# Tuning a minibinder against the enamine deaminase RidA

Target, bacterial RidA: MRTLLPEGWPRPKGYANGIEADGRLVFVAGQIGWTPEGVFEANTLSAQFAQTLDNTLAILREANAGPEHIARMTWYITDKRAYLGSLAEIGAIWREKMGRNFPAMAVVEVKALIEDAALIEIETTAVVPR

Starting minibinder: MSLSEKLLKALGFTEAQMEKFYELYEKALKKASGHHAYNFEYDADIFIDTMWSFMRANMGYTGSRAEAKALMKRTARENGLSDEFLDWN

The predicted pose of the binder on its target:
């Protein structure tokens, strides 16, 4: 995958402005911070984020994909203050599970998620070289 | 509750002060990230600078930045919270 940045634009921190990739597309449905059995064991945004990433990575492994193949993520959160207050925890979890792999991303606050206990939902697209 | 929210509460922030702090913190993060920020990476210096500025402007604080950082770390430890995030770059 190739990271894209127009000349003269500021360097993004913690994401890429664009990713160019060629290969087999893998689409992961929106994942939330519940266990595979549908149980919310965590009630903080950062702990649900950790579980959301684990669920996402488990699905990617079924396609022989890992964090290095993730090209795109969209995060849907319900509380921007919780997100801003959790940046340190999120950063530590990202380093643990994603390493230095930074996809093209968006983070948006929404009024609600379908599961009432969910604090975050992440949609992920990966590209695996042929 | 997030770690930084717990720290602010332990430092005696009212709910109104917490709301105002996070407005200023978001602004500081956007300024540091440039104009096309789609996610924020944590930076302890941005958090500490915002806290120090807020404390001076709204809470009568007269200490230096280093003294403010030390107060934040001491307050975190006294309340059973990690203080290591205040050193993370």
């Amino acid at each position: 995958m190739r990271t894209l940045l127009p000349e003269g634009w500021p360097r993004p921190k913690g994401y890429a402005n664009g990713i160019e990739a060629d290969g087999r597309l893998v689409f992961v449905a929106g994942q939330i911070g519940w266990t595979p059995e549908g149980v919310f064991e965590a009630n903080t945004l950062s702990a649900q984020f950790a579980q959301t990433l684990d669920n996402t990575l488990a699905i990617l492994r079924e396609a022989n994909a890992g964090p290095e193949h993730i090209a795109r993520m969209t995060w849907y959160i319900t509380d921007k203050r919780a997100y801003l207050g959790s940046l340190a925890e999120i950063g530590a979890i990202w380093r643990e599970k994603m390493g230095r792999n930074f996809p093209a991303m968006a983070v948006v606050e929404v009024k609600a998620l379908i599961e009432d206990a969910a604090l975050i939902e992440i949609e992920t697209t990966a590209v695996v070289p042929r | 509750m997030s770690l930084s929210e717990k720290l602010l509460k332990a430092l005696g922030f009212t709910e109104a002060q917490m709301e105002k702090f996070y407005e200023l913190y978001e602004k500081a993060l956007k300024k540091a990230s440039g104009h096309h920020a789609y996610n924020f990476e944590y930076d302890a210096d941005i958090f500490i600078d915002t806290m120090w500025s807020f404390m001076r402007a709204n809470m009568g604080y007269t200490g230096s930045r280093a003294e403010a950082k030390a107060l934040m770390k001491r307050t975190a430890r006294e309340n059973g919270l990690s203080d290591e995030f205040l050193d993370w770059n």

The site centred on a target helix running from Lys80 to Ala92, beside a loop bearing Lys13, Gly14 and Tyr15 and a strand bearing Val107. The binder met it with its first two helices and several loop residues.

All structures and binding outcomes here were computed, and none was measured. Each design added mutations to the incumbent, the best design so far. Contacts name the binder residue first and its target partner second.

## 1. E5D+E26K+L29I

Glu5 formed a salt bridge with target Arg81, Glu26 paired with Lys80, and Leu29 rested on Leu87. Predicted affinity after these mutations stood far below the incumbent's. Asp5 kept its bridge, but Ile29 only grazed the target and Lys26 faced Lys80, a likely source of repulsion.

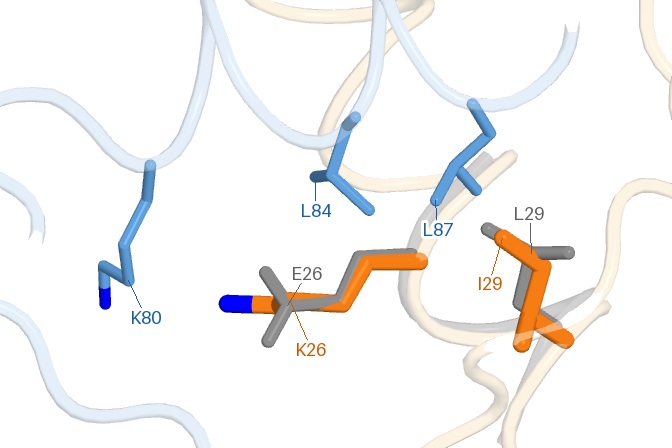
E26K and L29I by target Lys80, Leu84 and Leu87, with old side chains gray, new ones orange and target residues blue. Throughout, dashed lines are the polar contacts of just the one model drawn; the description keeps to bonds found in a majority of the models.

## 2. E15S+E19D+Y22V

Glu15 paired with target Arg81, Glu19 brushed it, and Tyr22 covered Arg81, Leu84 and Gly85. The modelled interface bound much worse. Ser15 lost contact and Val22 reached only Arg81. Asp19 gained a salt bridge there, apparently too little compensation.

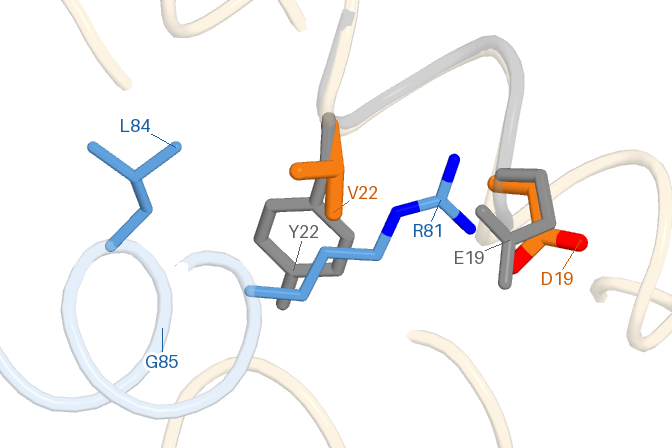
Y22V and E19D by target Arg81, Leu84 and Gly85.

## 3. E19K+A37F+F85I

Glu19 and Ala37 skimmed target Arg81 and Tyr15, respectively, while Phe85 leaned on Ala88. Set against the incumbent, the variant was a weaker predicted binder. Lys19 and Ile85 changed little. Phe37 packed against Tyr15, but neighbouring backbone hydrogen bonds to that residue vanished, perhaps outweighing the gain.

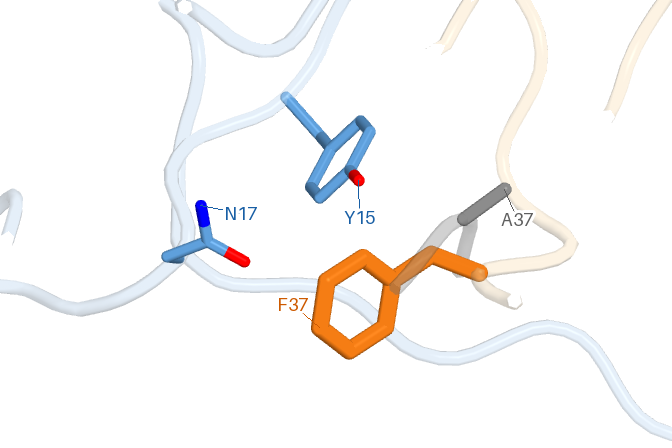
A37F by target Tyr15 and Asn17.

## 4. Y22M+Y25F+L29W

Tyr22, Tyr25 and Leu29 together covered target Arg81, Leu84, Gly85 and Leu87. With the mutations in place, the binder was predicted to underperform the incumbent badly. Trp29 reached both leucines, but Met22 and Phe25 covered less. The pose shifted and the salt bridges to Arg81 broke, suggesting that shape mattered beyond hydrophobicity.

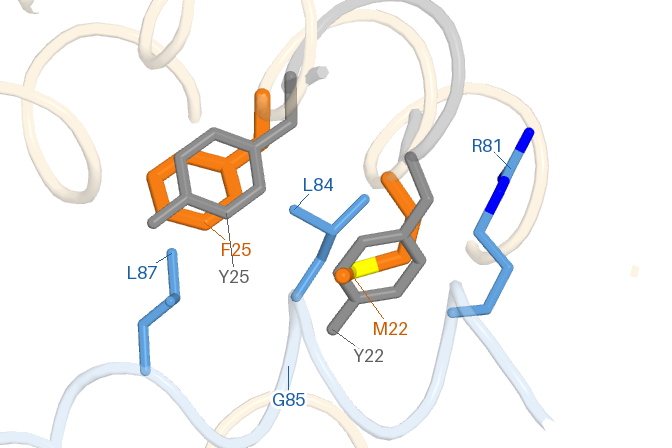
Y22M and Y25F by target Arg81, Leu84, Gly85 and Leu87.

## 5. S2Y+Y38Q+Y42I

Ser2 hydrogen-bonded to the backbone of target Gly85, Tyr38 engaged Tyr15 and Val107, and Tyr42 lay over Leu87 and Ala88. Computed affinity fell far below the incumbent's. The binder could not be placed reliably, leaving the cause open.

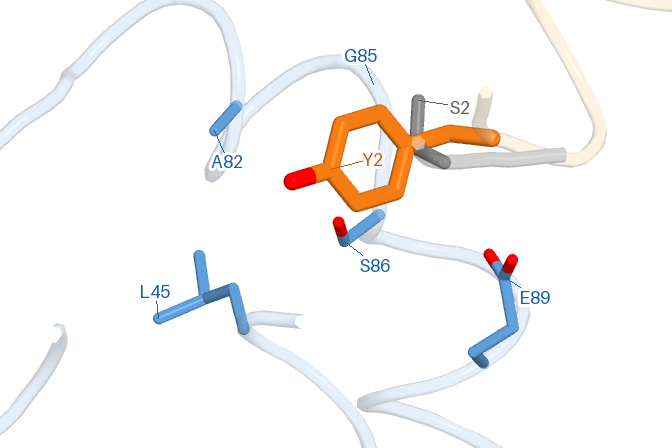
S2Y by target Ala82, Gly85, Ser86 and Glu89.

## 6. Y25Q+N39Y+F40I

Tyr25 and Phe40 both lay on target Leu84 and Leu87, while Asn39 hydrogen-bonded to Gly14 and Tyr83. The interface was predicted to bind much worse. Tyr39 reached Trp75 and Met105, but Ile40 left Leu84 and Gln25 scarcely touched it. Uncovering the leucines may have been costly.

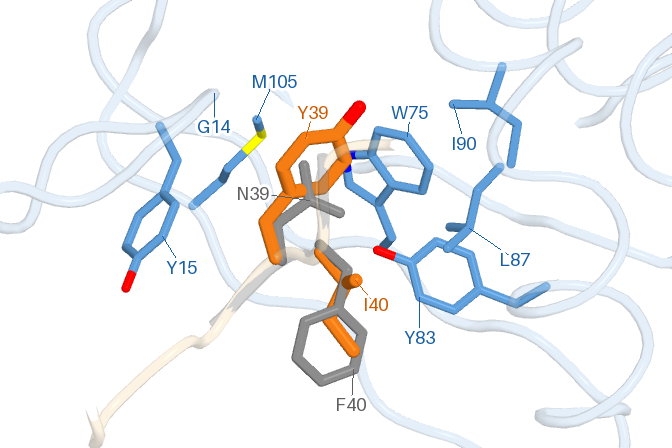
N39Y and F40I by target Tyr15, Trp75, Tyr83, Leu87 and Met105.

## 7. S4D+E26K+E41K

Ser4 hydrogen-bonded to target Gly85, Glu26 paired with Lys80, and Glu41 lay against Lys13 and Gly14. The variant was a far weaker predicted binder than the incumbent. No dependable pose emerged, though introducing lysines near target lysines was plausibly unfavorable.

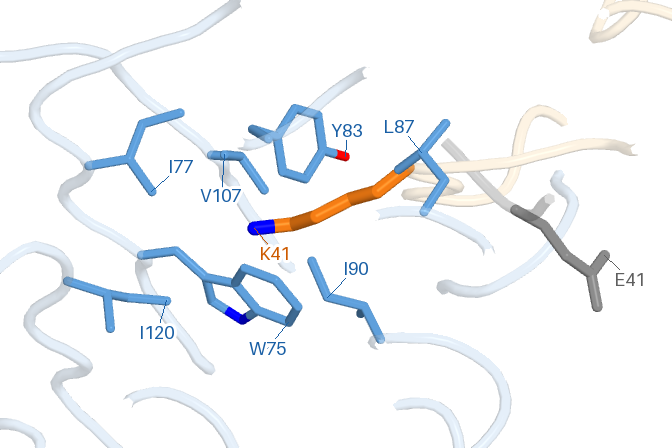
E41K, laid onto the earlier design's pose, by target Trp75, Tyr83, Leu87 and Val107.

## 8. S4F+E26N+H36D

Ser4 bonded to target Gly85, Glu26 to Lys80, and the backbone of His36 to Tyr15. So mutated, the binder appeared in the model to underperform the incumbent. Phe4 spread onto Leu84 and Ala88, but had no hydroxyl to offer Gly85. Asn26 lost the salt bridge and Asp36 the hydrogen bond, so added packing probably failed to repay lost polar contacts.

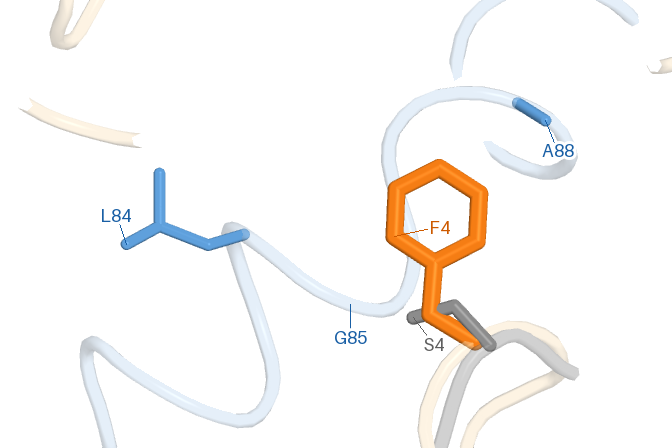
S4F by target Leu84, Gly85 and Ala88.

## 9. N39G+F40P+Y42F

Asn39 touched target Tyr15 and Val107, Phe40 touched Tyr83 and both leucines, and Tyr42 covered Leu87 and Ala88. Predicted affinity stood below the incumbent's. Phe42 kept its partners, but Gly39 bonded to Lys13 and Pro40 moved to Trp75, Trp94 and Met105. The reshaped loop lost hydrogen bonds to Tyr15, a possible cause.

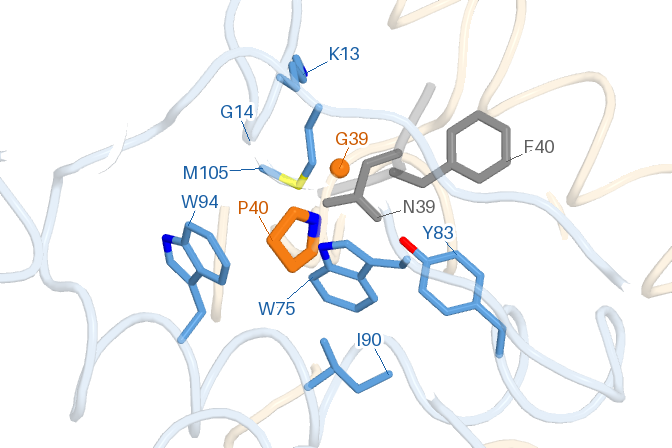
F40P and N39G, with the old binder laid onto the new pose, by target Lys13, Trp75, Trp94 and Met105.

## 10. E15K+E19D+Y25L

Glu15 paired with target Arg81, Glu19 grazed it, and Tyr25 spanned Leu84 and Leu87. The computed interface bound worse. Asp19 again bridged to Arg81, but Lys15 and Glu5 did not, and Leu25 hardly reached the target. The new bridge seemingly could not cover these losses.

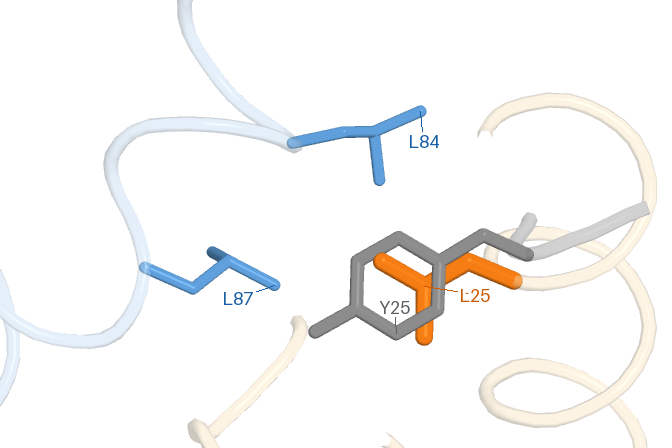
Y25L by target Leu84 and Leu87.

## 11. E5D+S33N+Y38F

Glu5 paired with target Arg81, Ser33 brushed Pro10, and Tyr38 engaged Tyr15 and Val107. The variant was a stronger predicted binder and became the incumbent, carrying all three mutations forward. Asp5 kept the bridge, Asn33 grazed Lys13, and Phe38 packed on Tyr15. New hydrogen bonds from Ser4 to Gly85 and Glu41 to Gly14 may have helped, though other contacts were lost and no mutation could be credited alone.

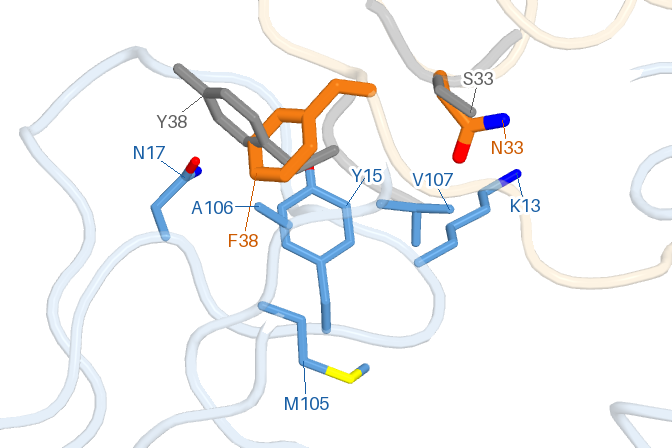
Y38F and S33N by target Lys13, Tyr15 and Val107.

## 12. D5E+A37I+N39L

Asp5 paired with target Arg81, Ala37 skimmed Tyr15, and Asn39 touched Tyr15 and Val107. With these mutations, the binder was expected to underperform the new incumbent. Glu5 kept the bridge, Ile37 packed against Tyr15, and Leu39 added Met105. Ser4, however, lost its backbone-to-backbone bond with Gly85, which perhaps mattered more.

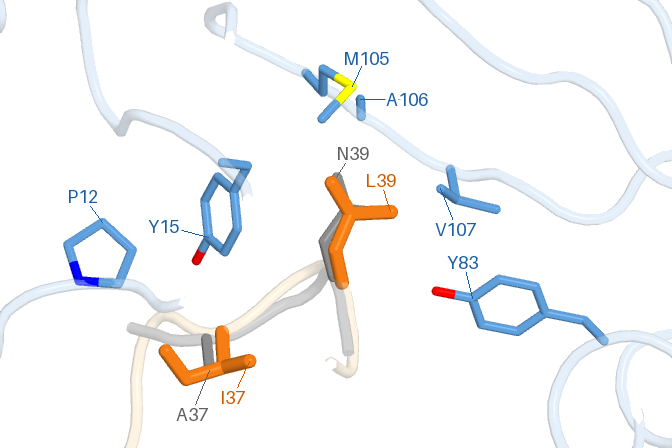
N39L and A37I by target Tyr15, Met105 and Val107.

## 13. S4T+N33S+N39D

Ser4 hydrogen-bonded to target Gly85, Asn33 grazed Lys13, and Asn39 rested on Tyr15 and Val107. Predicted affinity stood about level with the incumbent's, so the mutations were not kept. Thr4, which also carries a hydroxyl, preserved the Gly85 bonds. Ser33 and Asp39 made little or no contact, suggesting their predecessors had contributed little.

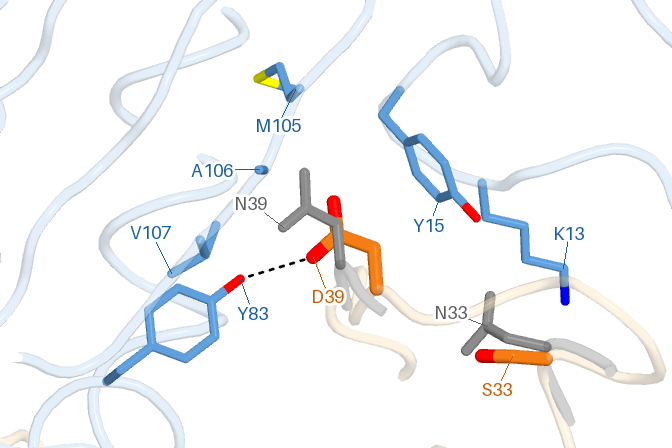
N39D and N33S by target Lys13, Tyr15, Tyr83 and Val107.

## 14. Y22R+Y25Q+F38L

Tyr22 covered target Arg81, Leu84 and Gly85, Tyr25 touched Leu87, and Phe38 lay on Tyr15. The interface was predicted to bind far worse. Its geometry was too uncertain to read, but stripping aromatic rings and putting arginine near Arg81 were both plausible liabilities.

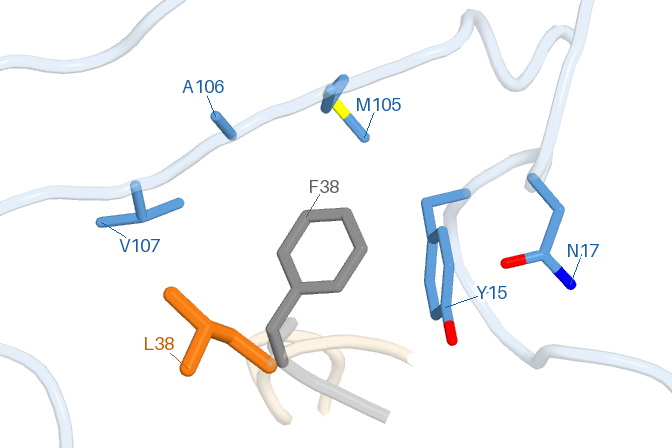
F38L by target Tyr15, Met105 and Val107.

## 15. S4T+N39Y+F40E

Ser4 bonded to target Gly85, Asn39 touched Tyr15 and Val107, and Phe40 lay on Leu84 and Leu87. The variant was a roughly equivalent predicted binder, and the incumbent stayed. Thr4 held its bonds and Glu40 made only glancing contact. Tyr39 spread across Trp75, Tyr83 and Met105, possibly making up for the missing Phe40 ring.

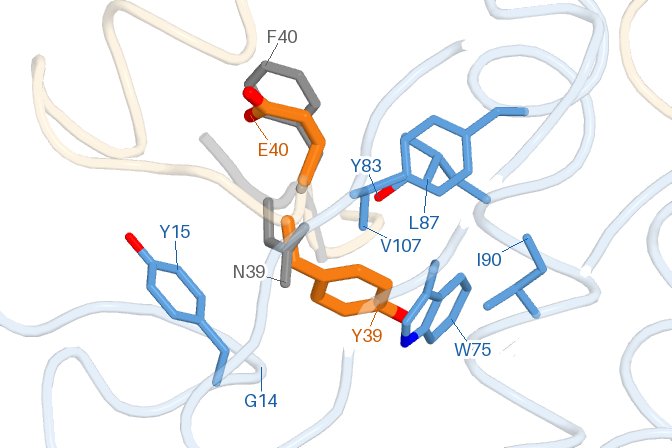
N39Y and F40E by target Tyr15, Trp75, Tyr83 and Leu87.

## 16. Y25F+N33R+N39S

Tyr25 touched target Leu87, Asn33 brushed Lys13, and Asn39 met Tyr15 and Val107. Thus altered, the binder was computed to fall well short of the incumbent. Phe25 kept its contact and Ser39 touched little. Arg33 lay against Lys13 and binder Lys30 approached Lys80, so repulsion may have contributed.

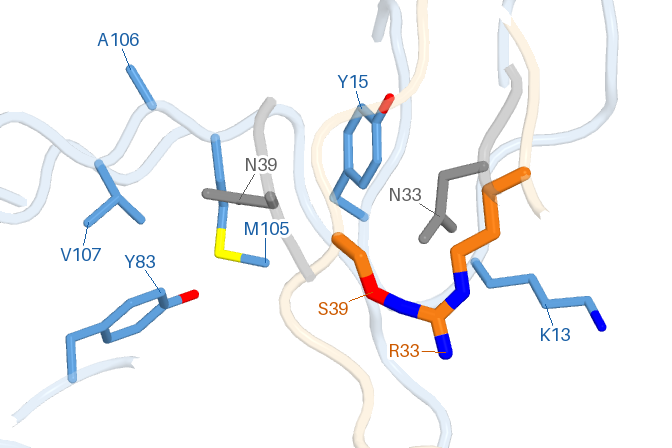
N39S and N33R by target Lys13, Tyr15, Tyr83 and Val107.

## 17. S4L+E41L+F85L

Ser4 and Glu41 hydrogen-bonded to the backbones of target Gly85 and Gly14, respectively, and Phe85 rested on Ala88. Modelled affinity stood below the incumbent's. The leucines kept the packing but could form no side-chain hydrogen bonds, and Ser2 also lost its bond to Gly85. Those losses probably explained the decline.

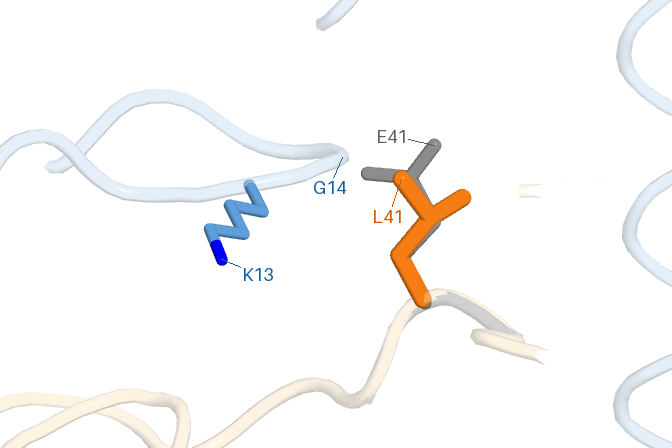
E41L by target Lys13 and Gly14.

## 18. L3F+E26K+Y42R

Leu3 touched target Glu89, Glu26 paired with Lys80, and Tyr42 covered Leu87 and Ala88. The predicted interface bound much worse. The pose shifted, with Phe3 reaching Ala88, Lys26 again facing Lys80, and Arg42 finding no steady partner. Repulsion and lost hydrophobic cover were likely causes.

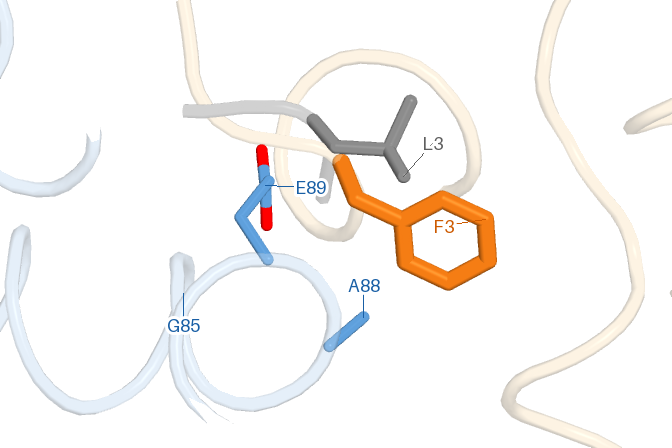
L3F by target Gly85, Ala88 and Glu89.

## 19. S4T+H36K+F85W

Ser4 bonded to target Gly85, His36 touched Trp9 and Tyr15, and Phe85 leaned on Ala88. The variant was a far stronger predicted binder and became the incumbent. Thr4 and Trp85 kept their partners, Lys36 packed against Tyr15, and Asn33 gained hydrogen bonds to Lys13 and Tyr15.

The binder loop was also rearranged. Phe40 now sat among target Trp75, Tyr83, Ile90, Trp94 and Met105, while Glu41 and Asp43 formed salt bridges with Arg100 and Lys13. This fit plausibly drove the gain. S4T had appeared in two level designs, which hinted at a role for H36K or F85W, but neither was isolated.

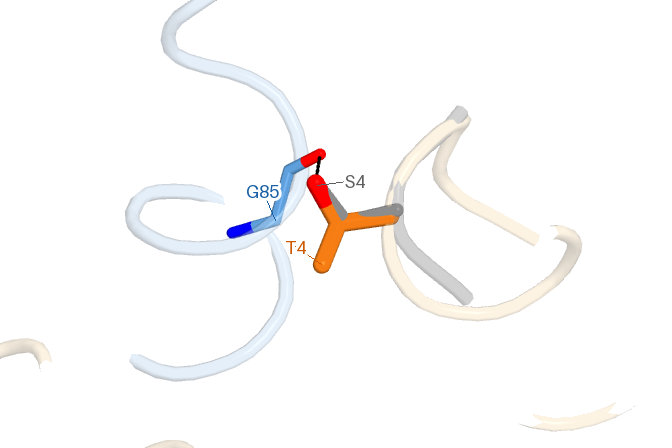
S4T by target Gly85.

## What the predictions favor against RidA

The best design overall carried S4T+E5D+S33N+H36K+Y38F+F85W and was predicted to bind far better than the start, with a confidently modelled interface.

Final minibinder: MSLTDKLLKALGFTEAQMEKFYELYEKALKKANGHKAFNFEYDADIFIDTMWSFMRANMGYTGSRAEAKALMKRTARENGLSDEWLDWN

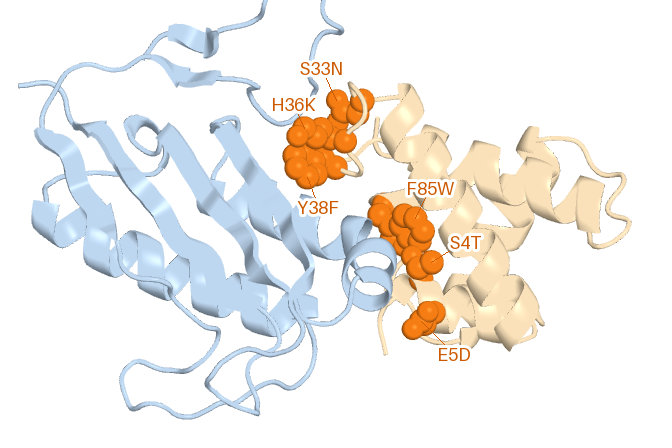
The final complex, with the target pale blue, the binder pale orange and side chains that differ from the start as orange spheres.

Because mutations always came in groups, the preferences at single positions are inferences. Along the target helix, the predictions favor acids at binder positions 5 and 15 for Arg81, and at 26 for Lys80. They favor small hydroxyl side chains at 2 and 4, able to bond to the backbone of Gly85. Binder Tyr22, Tyr25, Leu29 and Tyr42 covered the patch from target Leu84 to Ala88, and every design replacing one of them fared worse. Binder Trp85 and Trp88 added cover over target Ala88 and Ala92.

In the binder loop, the favored arrangement had Asn33 hydrogen-bonding to target Lys13 and Tyr15, Lys36 and Phe38 against Tyr15, Phe40 in the hydrophobic pocket by Trp75, and acids at 41 and 43. Position 39 tolerated aspartate or tyrosine in some combinations.

The predictions argue against positive charges facing target Lys80 or Arg81, against replacing the interface tyrosines at 22, 25 and 42, and against adding hydrophobic bulk at the expense of hydrogen bonds to Gly85 or Tyr15.